# Fitting a minibinder to a DUF664 domain-containing protein

The chemical problem on this Nocardia DUF664 domain-containing protein is that the site mixes hydrophobic patches with charged side chains across a largely helical surface. A binder has to cover the greasy parts without burying charges that have no partner. All structures and binding outcomes here come from computation, and none has been measured.

Target sequence: MPHGARRSIVQIGWVAWSSSTHKCLWSQSVSQHLAGERETLTGVLEFHRETLARKCSGLTADQLRLRAVEPSALSLLGLVRHLTDVELGWFARIMSGADTPFAYWQADTPDGSDVDVDDADVDESLRLWHSACARSREIVAACDSLDTVGVYQRTGNRYSLRWILTHMIQEYARHNGHADLIRERIDGQTGT

Starting minibinder, 64 residues: RKFQFRVMPLEEAEKALKERGLSLESLGIDPDADSGIYESEDLFIYQWPPYFGREPRYSVIILD

Structure prediction before any mutation:
Amino acid sequence: MPHGARRSIVQIGWVAWSSSTHKCLWSQSVSQHLAGERETLTGVLEFHRETLARKCSGLTADQLRLRAVEPSALSLLGLVRHLTDVELGWFARIMSGADTPFAYWQADTPDGSDVDVDDADVDESLRLWHSACARSREIVAACDSLDTVGVYQRTGNRYSLRWILTHMIQEYARHNGHADLIRERIDGQTGT
Amino acid sequence: RKFQFRVMPLEEAEKALKERGLSLESLGIDPDADSGIYESEDLFIYQWPPYFGREPRYSVIILD
């Protein structure tokens, strides 16, 4: 039952690339300062996703919910939940056009969903963030070019994949700055 | 209980699965893929792509 292997494997956006081909490209040509534009944007975004994951690890539910830097209502769990909806909004909804609901955001409480963590399920929040990131990666992999256009359905505004990746980097970099201070207040951990 | 959002290298992920009688192979997960997902009722595995010379890494989420 819980180990019903393969019944839930999702293959969306999975590209069966040779990992030796990718490793050769990375080992031969890549430092982060010499990568091409697409690899630079996706790589920096991945770095920031991993940073958030590290800052949220090794903590209890109460610590994840703690609003550690008063008067701010921000918490590590709230940042995870916020960035989950940011991932869904820009990649699933705008880039791919899916009619995917947000996990938490509601129009009548636009700030509340990000900070209302007292009753939030930590396991669900953890899973949904990882799932949203995986879906985002599959959507990006399906785009042939950084010039591929996504559309915000409510306004008709158009955004290139290049712009969306840049905006996601801005979202994560800002919030990782918040996470750094929150984590330091929780248990003294500094750095990445 | 402490929560682990972080990703881990292949060897650590296999060790975590082995404690439950599982492996990436038994779940049909290709470690040579760039990224991927496995989702079930209580087991979720996300393969994170390599970036800037880092090998693929994994999150292993078990609901219990």

Each round mutates the baseline, meaning the best design so far, and is compared with it. Mutations come in pairs, so assigning an effect to either one is an inference.

## The aromatic loop and the first strand

Round 1: versus the baseline, p.Pro49Val + p.Arg54Ser is predicted to bind far worse. In the starting binder's aromatic loop, Pro49 rests against target Glu46 and Arg137, while binder Arg54 forms a salt bridge with target Glu50. The variant cannot be placed reliably, so its contacts are unknown. Losing both proline's stiffness and a complementary charge plausibly unsettles the loop.

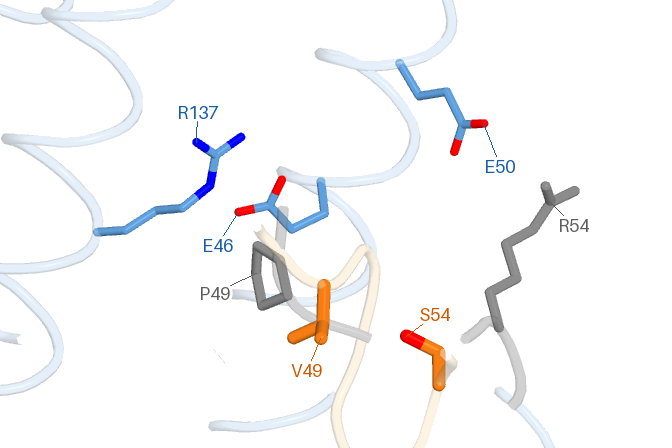
p.Pro49Val + p.Arg54Ser laid onto the earlier pose, with old side chains gray, new ones orange, and target Glu46, Glu50 and Arg137 blue. Only one of the repeated predictions is pictured each time, with dashes for its possible hydrogen bonds; the discussion ignores those that don't recur across predictions.

Round 2: after p.Arg6Trp + p.Ala33Trp, predicted affinity for the target is lower. On the first strand, Trp6 keeps arginine's packing and backbone hydrogen bond with target Ser57. Loop position 33 trades glancing contact with target Trp14 and Trp17 for equally faint contact with Gln11 and Thr21. The binder moves, suggesting that the extra bulk changes its seating without finding a pocket.

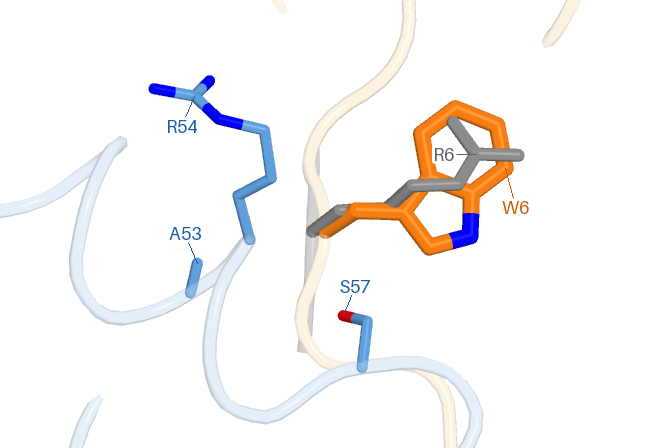
p.Arg6Trp beside target Ala53, Arg54 and Ser57.

Round 3: against the baseline, the p.Leu43His + p.Tyr51His variant loses heavily on computed affinity. Binder Tyr51 lies over target Gly43, Glu46 and Phe47 and hydrogen bonds to Glu50, whereas binder Leu43, on the third strand, has no lasting target contact. No dependable complex emerges for the variant. The shorter histidine may fail to match tyrosine's reach, and replacing leucine could disturb the binder's own fold.

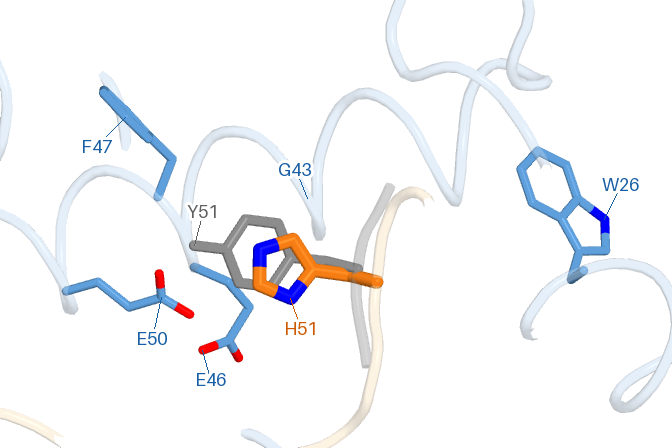
p.Tyr51His with target Gly43, Glu46, Phe47 and Glu50.

## The N-terminus and the rim

Round 4: with p.Lys2Val + p.Glu39Asn, the binder is expected to grip the target far worse. Binder Lys2 originally leans on target Gly58 and Leu59, and binder Glu39, on the second strand, only grazes target Ser131. The variant has no convincing placement, which these modest contacts do not readily explain. The starting design remains the baseline.

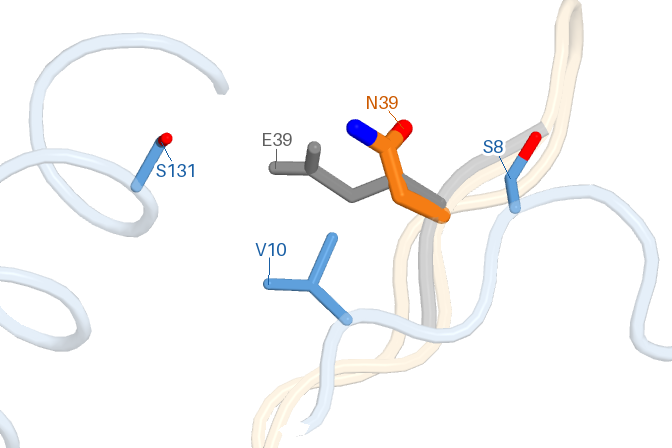
p.Glu39Asn laid onto the earlier pose, near target Ser8, Val10 and Ser131.

Round 5, p.Lys15Glu + p.Ala33Tyr: a better binder by prediction, and both mutations carry forward. Helix position 15 has no stable target contact before or after. Where alanine merely brushes the surface, Tyr33 sits against target Ala16 and Trp17 and hydrogen bonds to Arg7. A ring with a polar tip plausibly suits this mixed patch.

Elsewhere, binder Phe3 picks up target Leu126, and binder Phe5 gains contact with target Ser57 and a backbone hydrogen bond to Gly58. Binder Arg1 loses its salt bridge to target Asp123 and binder Lys2 loses its packing, so neither interaction looks essential.

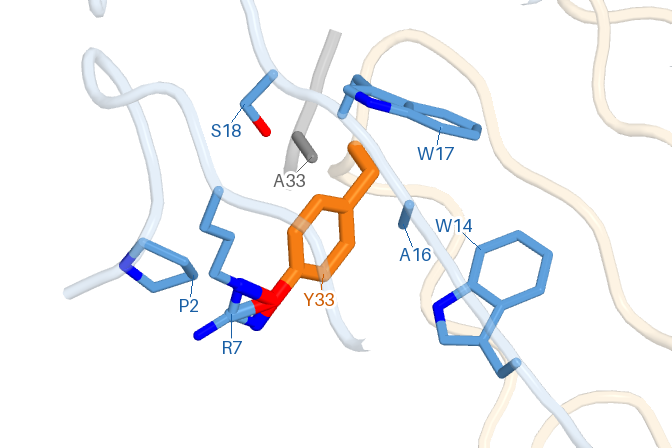
p.Ala33Tyr among target Arg7, Trp14, Ala16 and Trp17.

Round 6: versus the new baseline, p.Gln4Ser + p.Ser23Thr is modelled as binding far worse. First-strand Gln4 has no persistent target contact, and Ser4 only skims target Ser57, Gly58 and Leu126. Loop position 23 stays off the interface. Binder Phe3 and Phe5 lose their recent gains while the Arg1 and Lys2 contacts return, hinting that a residue can help seat the strand without itself holding the target.

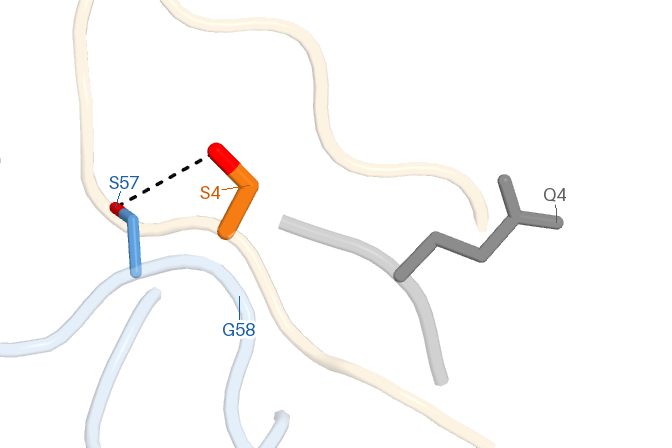
p.Gln4Ser near target Ser57 and Gly58, with the old binder laid onto the new pose.

## The middle strands and adjoining loops

Round 7: after p.Ala13Leu + p.Asp42Asn, computed affinity is higher, and this becomes the baseline. Helix position 13 makes no regular target contact in either form. Neither does loop residue Asp42, but Asn42 just reaches target Arg127.

The larger changes are next door: binder Glu39 gains a salt bridge and Ser40 a backbone hydrogen bond, both to target Arg127, and binder Phe44 meets target His130. Binder Tyr46 releases target Arg127, and binder Tyr51 releases target Gly43. Removing an acid near an arginine is not obviously helpful, so the benefit is probably indirect, perhaps through loop shape or internal packing.

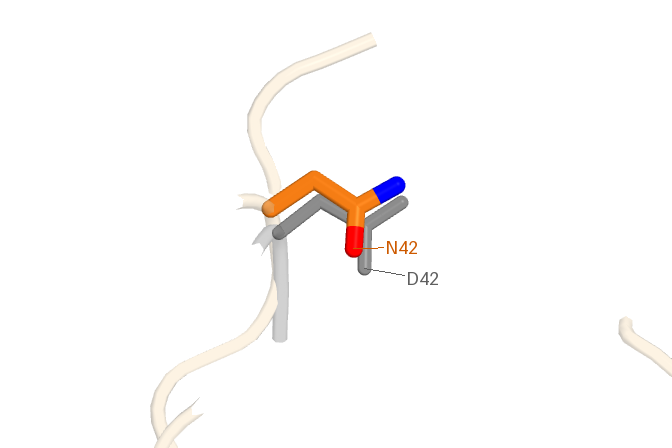
p.Asp42Asn, with no target residue close enough to be drawn.

Round 8: against the baseline, the p.Leu43Ser + p.Gly53Thr variant loses badly on predicted affinity. Position 43 grazes target Arg127 either way, while Thr53 adds faint contact with target Gln28 and Val30 that glycine lacks. The binder repositions, and its Ser40 loses the hydrogen bond to target Arg127. The loop may need glycine's flexibility, or the fold may need leucine, which would also fit round 3.

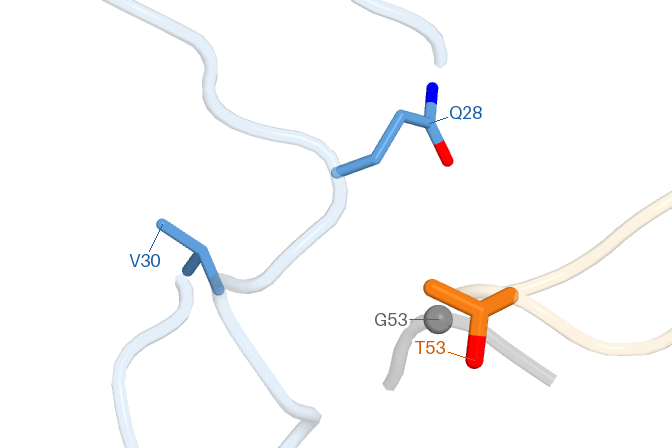
p.Gly53Thr near target Gln28 and Val30.

Round 9: with p.Glu41Gln + p.Phe44Leu, the modelled grip is worse. Loop position 41 loses its charge and its light contact with target Arg127. On the third strand, Leu44 still meets target Arg127 but, unlike phenylalanine, misses His130. The binder settles differently, breaking the links from its Glu39 and Ser40 to target Arg127 and from its Tyr46 to target Arg137. A broad ring with an acid nearby probably suits this arginine better.

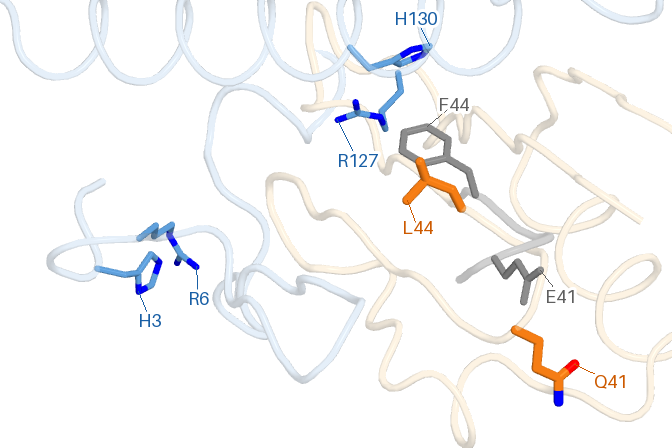
p.Glu41Gln + p.Phe44Leu with target His3, Arg6, Arg127 and His130.

Round 10, p.Glu39Asn + p.Phe52Pro: a far worse binder by prediction. In the baseline, binder Glu39 pairs with target Arg127, and binder Phe52 covers the target's Gln32, Glu39, Thr40, Gly43 and Val44. The variant finds no trustworthy binding geometry. Asparagine cannot form the salt bridge, and proline removes the aromatic surface while constraining the loop, so either could be responsible.

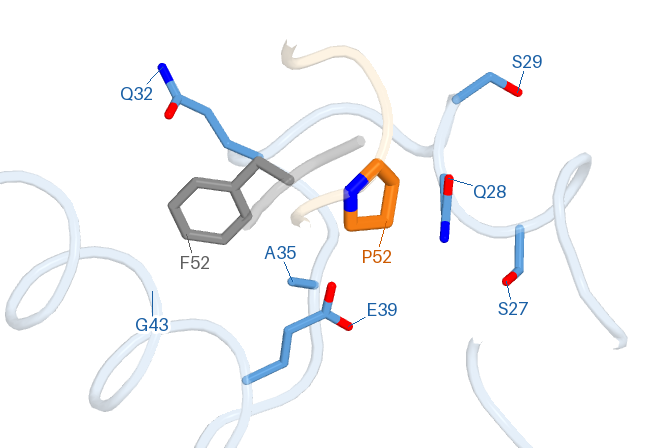
p.Phe52Pro laid onto the earlier pose, near target Gln32, Ala35, Glu39 and Gly43.

## The fourth strand

Round 11: versus the baseline, p.Tyr33Gln + p.Ile61Arg is expected to bind far worse. By now binder Tyr33 only brushes target Ser18, and Gln33 has no settled contact. Binder Ile61 nestles against target Leu126 and Arg127. Arg61 instead makes a salt bridge with target Asp123 but brings its positive charge near Arg127. Binder Ser40 also loses its hydrogen bond, and binder Phe52 leaves target Gln32. Repulsion and lost packing likely outweigh the new ion pair.

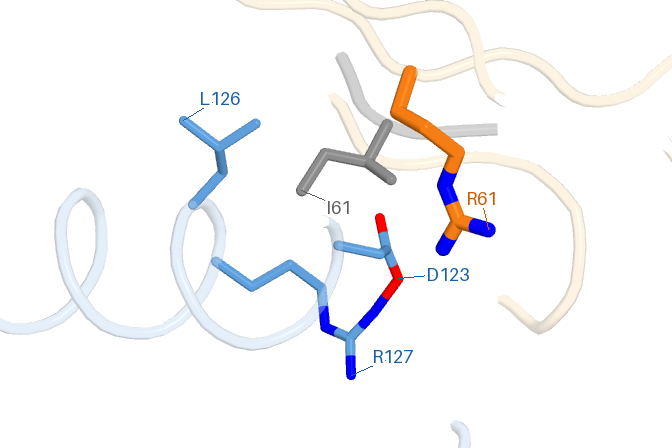
p.Ile61Arg facing target Asp123, Leu126 and Arg127.

Round 12: after p.Ser59Ala + p.Leu63Met, predicted affinity is much lower. Ala59 still touches target His130 but lacks serine's hydrogen bond to it, while Met63 lies against target Asp123 as leucine does. The binder reseats, gaining some packing through its Phe3, Tyr46 and Tyr51. However, its Glu39 and Ser40 lose their bonds to target Arg127, and its Phe44 leaves target His130. The missing hydroxyl is the likelier cause, though it is never tested alone.

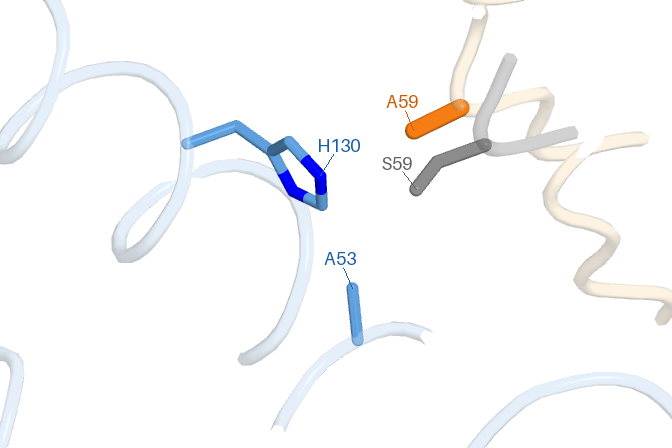
p.Ser59Ala beside target Ala53 and His130.

Round 13: against the baseline, the p.Tyr33His + p.Leu63Asn variant roughly ties on computed affinity and is not carried forward. His33 rests on target Ala16, replacing tyrosine's light touch on Ser18. Asn63 keeps leucine's contact with target Asp123 and adds a hydrogen bond. Both positions seem to tolerate these changes, unless their effects cancel. A new hydrogen bond may simply replace one to water.

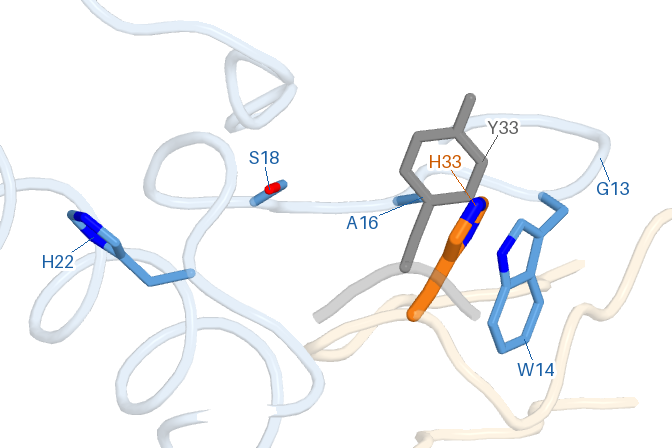
p.Tyr33His near target Trp14, Ala16, Ser18 and His22.

## Across the face of the sheet

Round 14: with p.Tyr46Arg + p.Pro50Gln, the binder is predicted to grip far worse. Third-strand Tyr46 lies against target His130 and hydrogen bonds to Arg137. Arg46 keeps the histidine contact and pairs with target Glu46, but sits near the like-charged Arg137. Binder Pro50 has no consistent contact, and Gln50 only skims target Gln32.

The binder moves, its Tyr51 losing contact with target Phe47 and the hydrogen bond to Glu50, and its Ser40 losing the bond to target Arg127. Charge repulsion, a looser loop or both could account for this.

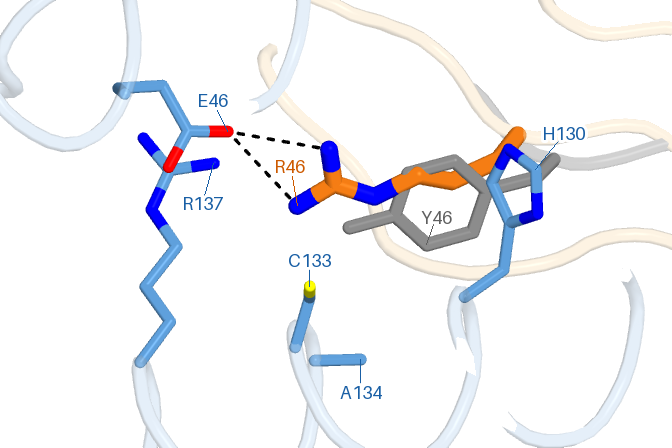
p.Tyr46Arg among target Glu46, His130 and Arg137.

Round 15, p.Val7Gln + p.Glu39Tyr: a far worse binder as modelled. First-strand Val7 fits against target Ala53, Arg54 and Ser57, with a backbone hydrogen bond to Ser57, while binder Glu39 pairs with target Arg127. The variant's position is too uncertain to read. A longer polar side chain may fit valine's niche poorly, and tyrosine cannot replace the charge. Every variant at position 39 fares badly, but always alongside another mutation.

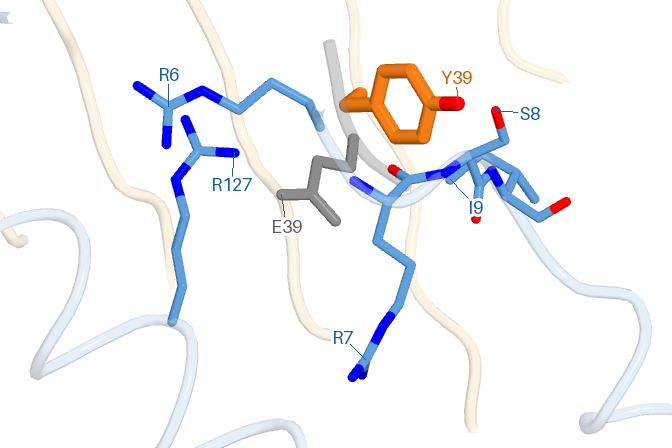
p.Glu39Tyr laid onto the earlier pose, near target Arg6, Arg7, Ser8, Ile9 and Arg127.

## The whole interface

The best design comes from round 7 and carries p.Ala13Leu + p.Lys15Glu + p.Ala33Tyr + p.Asp42Asn. It is predicted to bind far better than the start, with a confidently modelled interface.

Final sequence: RKFQFRVMPLEELEEALKERGLSLESLGIDPDYDSGIYESENLFIYQWPPYFGREPRYSVIILD

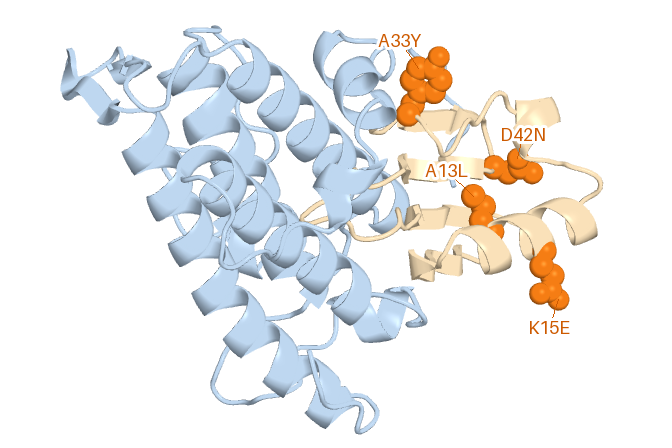
The final complex, with the target pale blue, the binder pale orange and side chains that differ from the start as orange spheres.

The predictions favor a binder with hydrophobic Phe3, Phe5 and Val7 along the first strand, whose backbone hydrogen bonds to target Ser57 and Gly58. Binder Trp48, Pro49, Tyr51 and Phe52 cover the target helix around Glu46, with binder Arg57 countering target Glu50. Binder Phe3, Phe5, Trp48 and Arg57 are never mutated, so their importance rests on contacts alone.

Along the target helix bearing Arg127 and His130, the favored binder has an acid at 39, aromatic rings at 44 and 46, a small hydroxyl at 59 and a hydrophobic side chain at 61. Positions 33 and 63 appear to allow some variety. The predictions argue against placing arginine beside target Arg127 or Arg137, even when a salt bridge is available, and against stripping rings from the interface. They also suggest caution with binder Gln4, Leu43, Pro50 and Gly53, which hardly contact the target but may position the residues that do.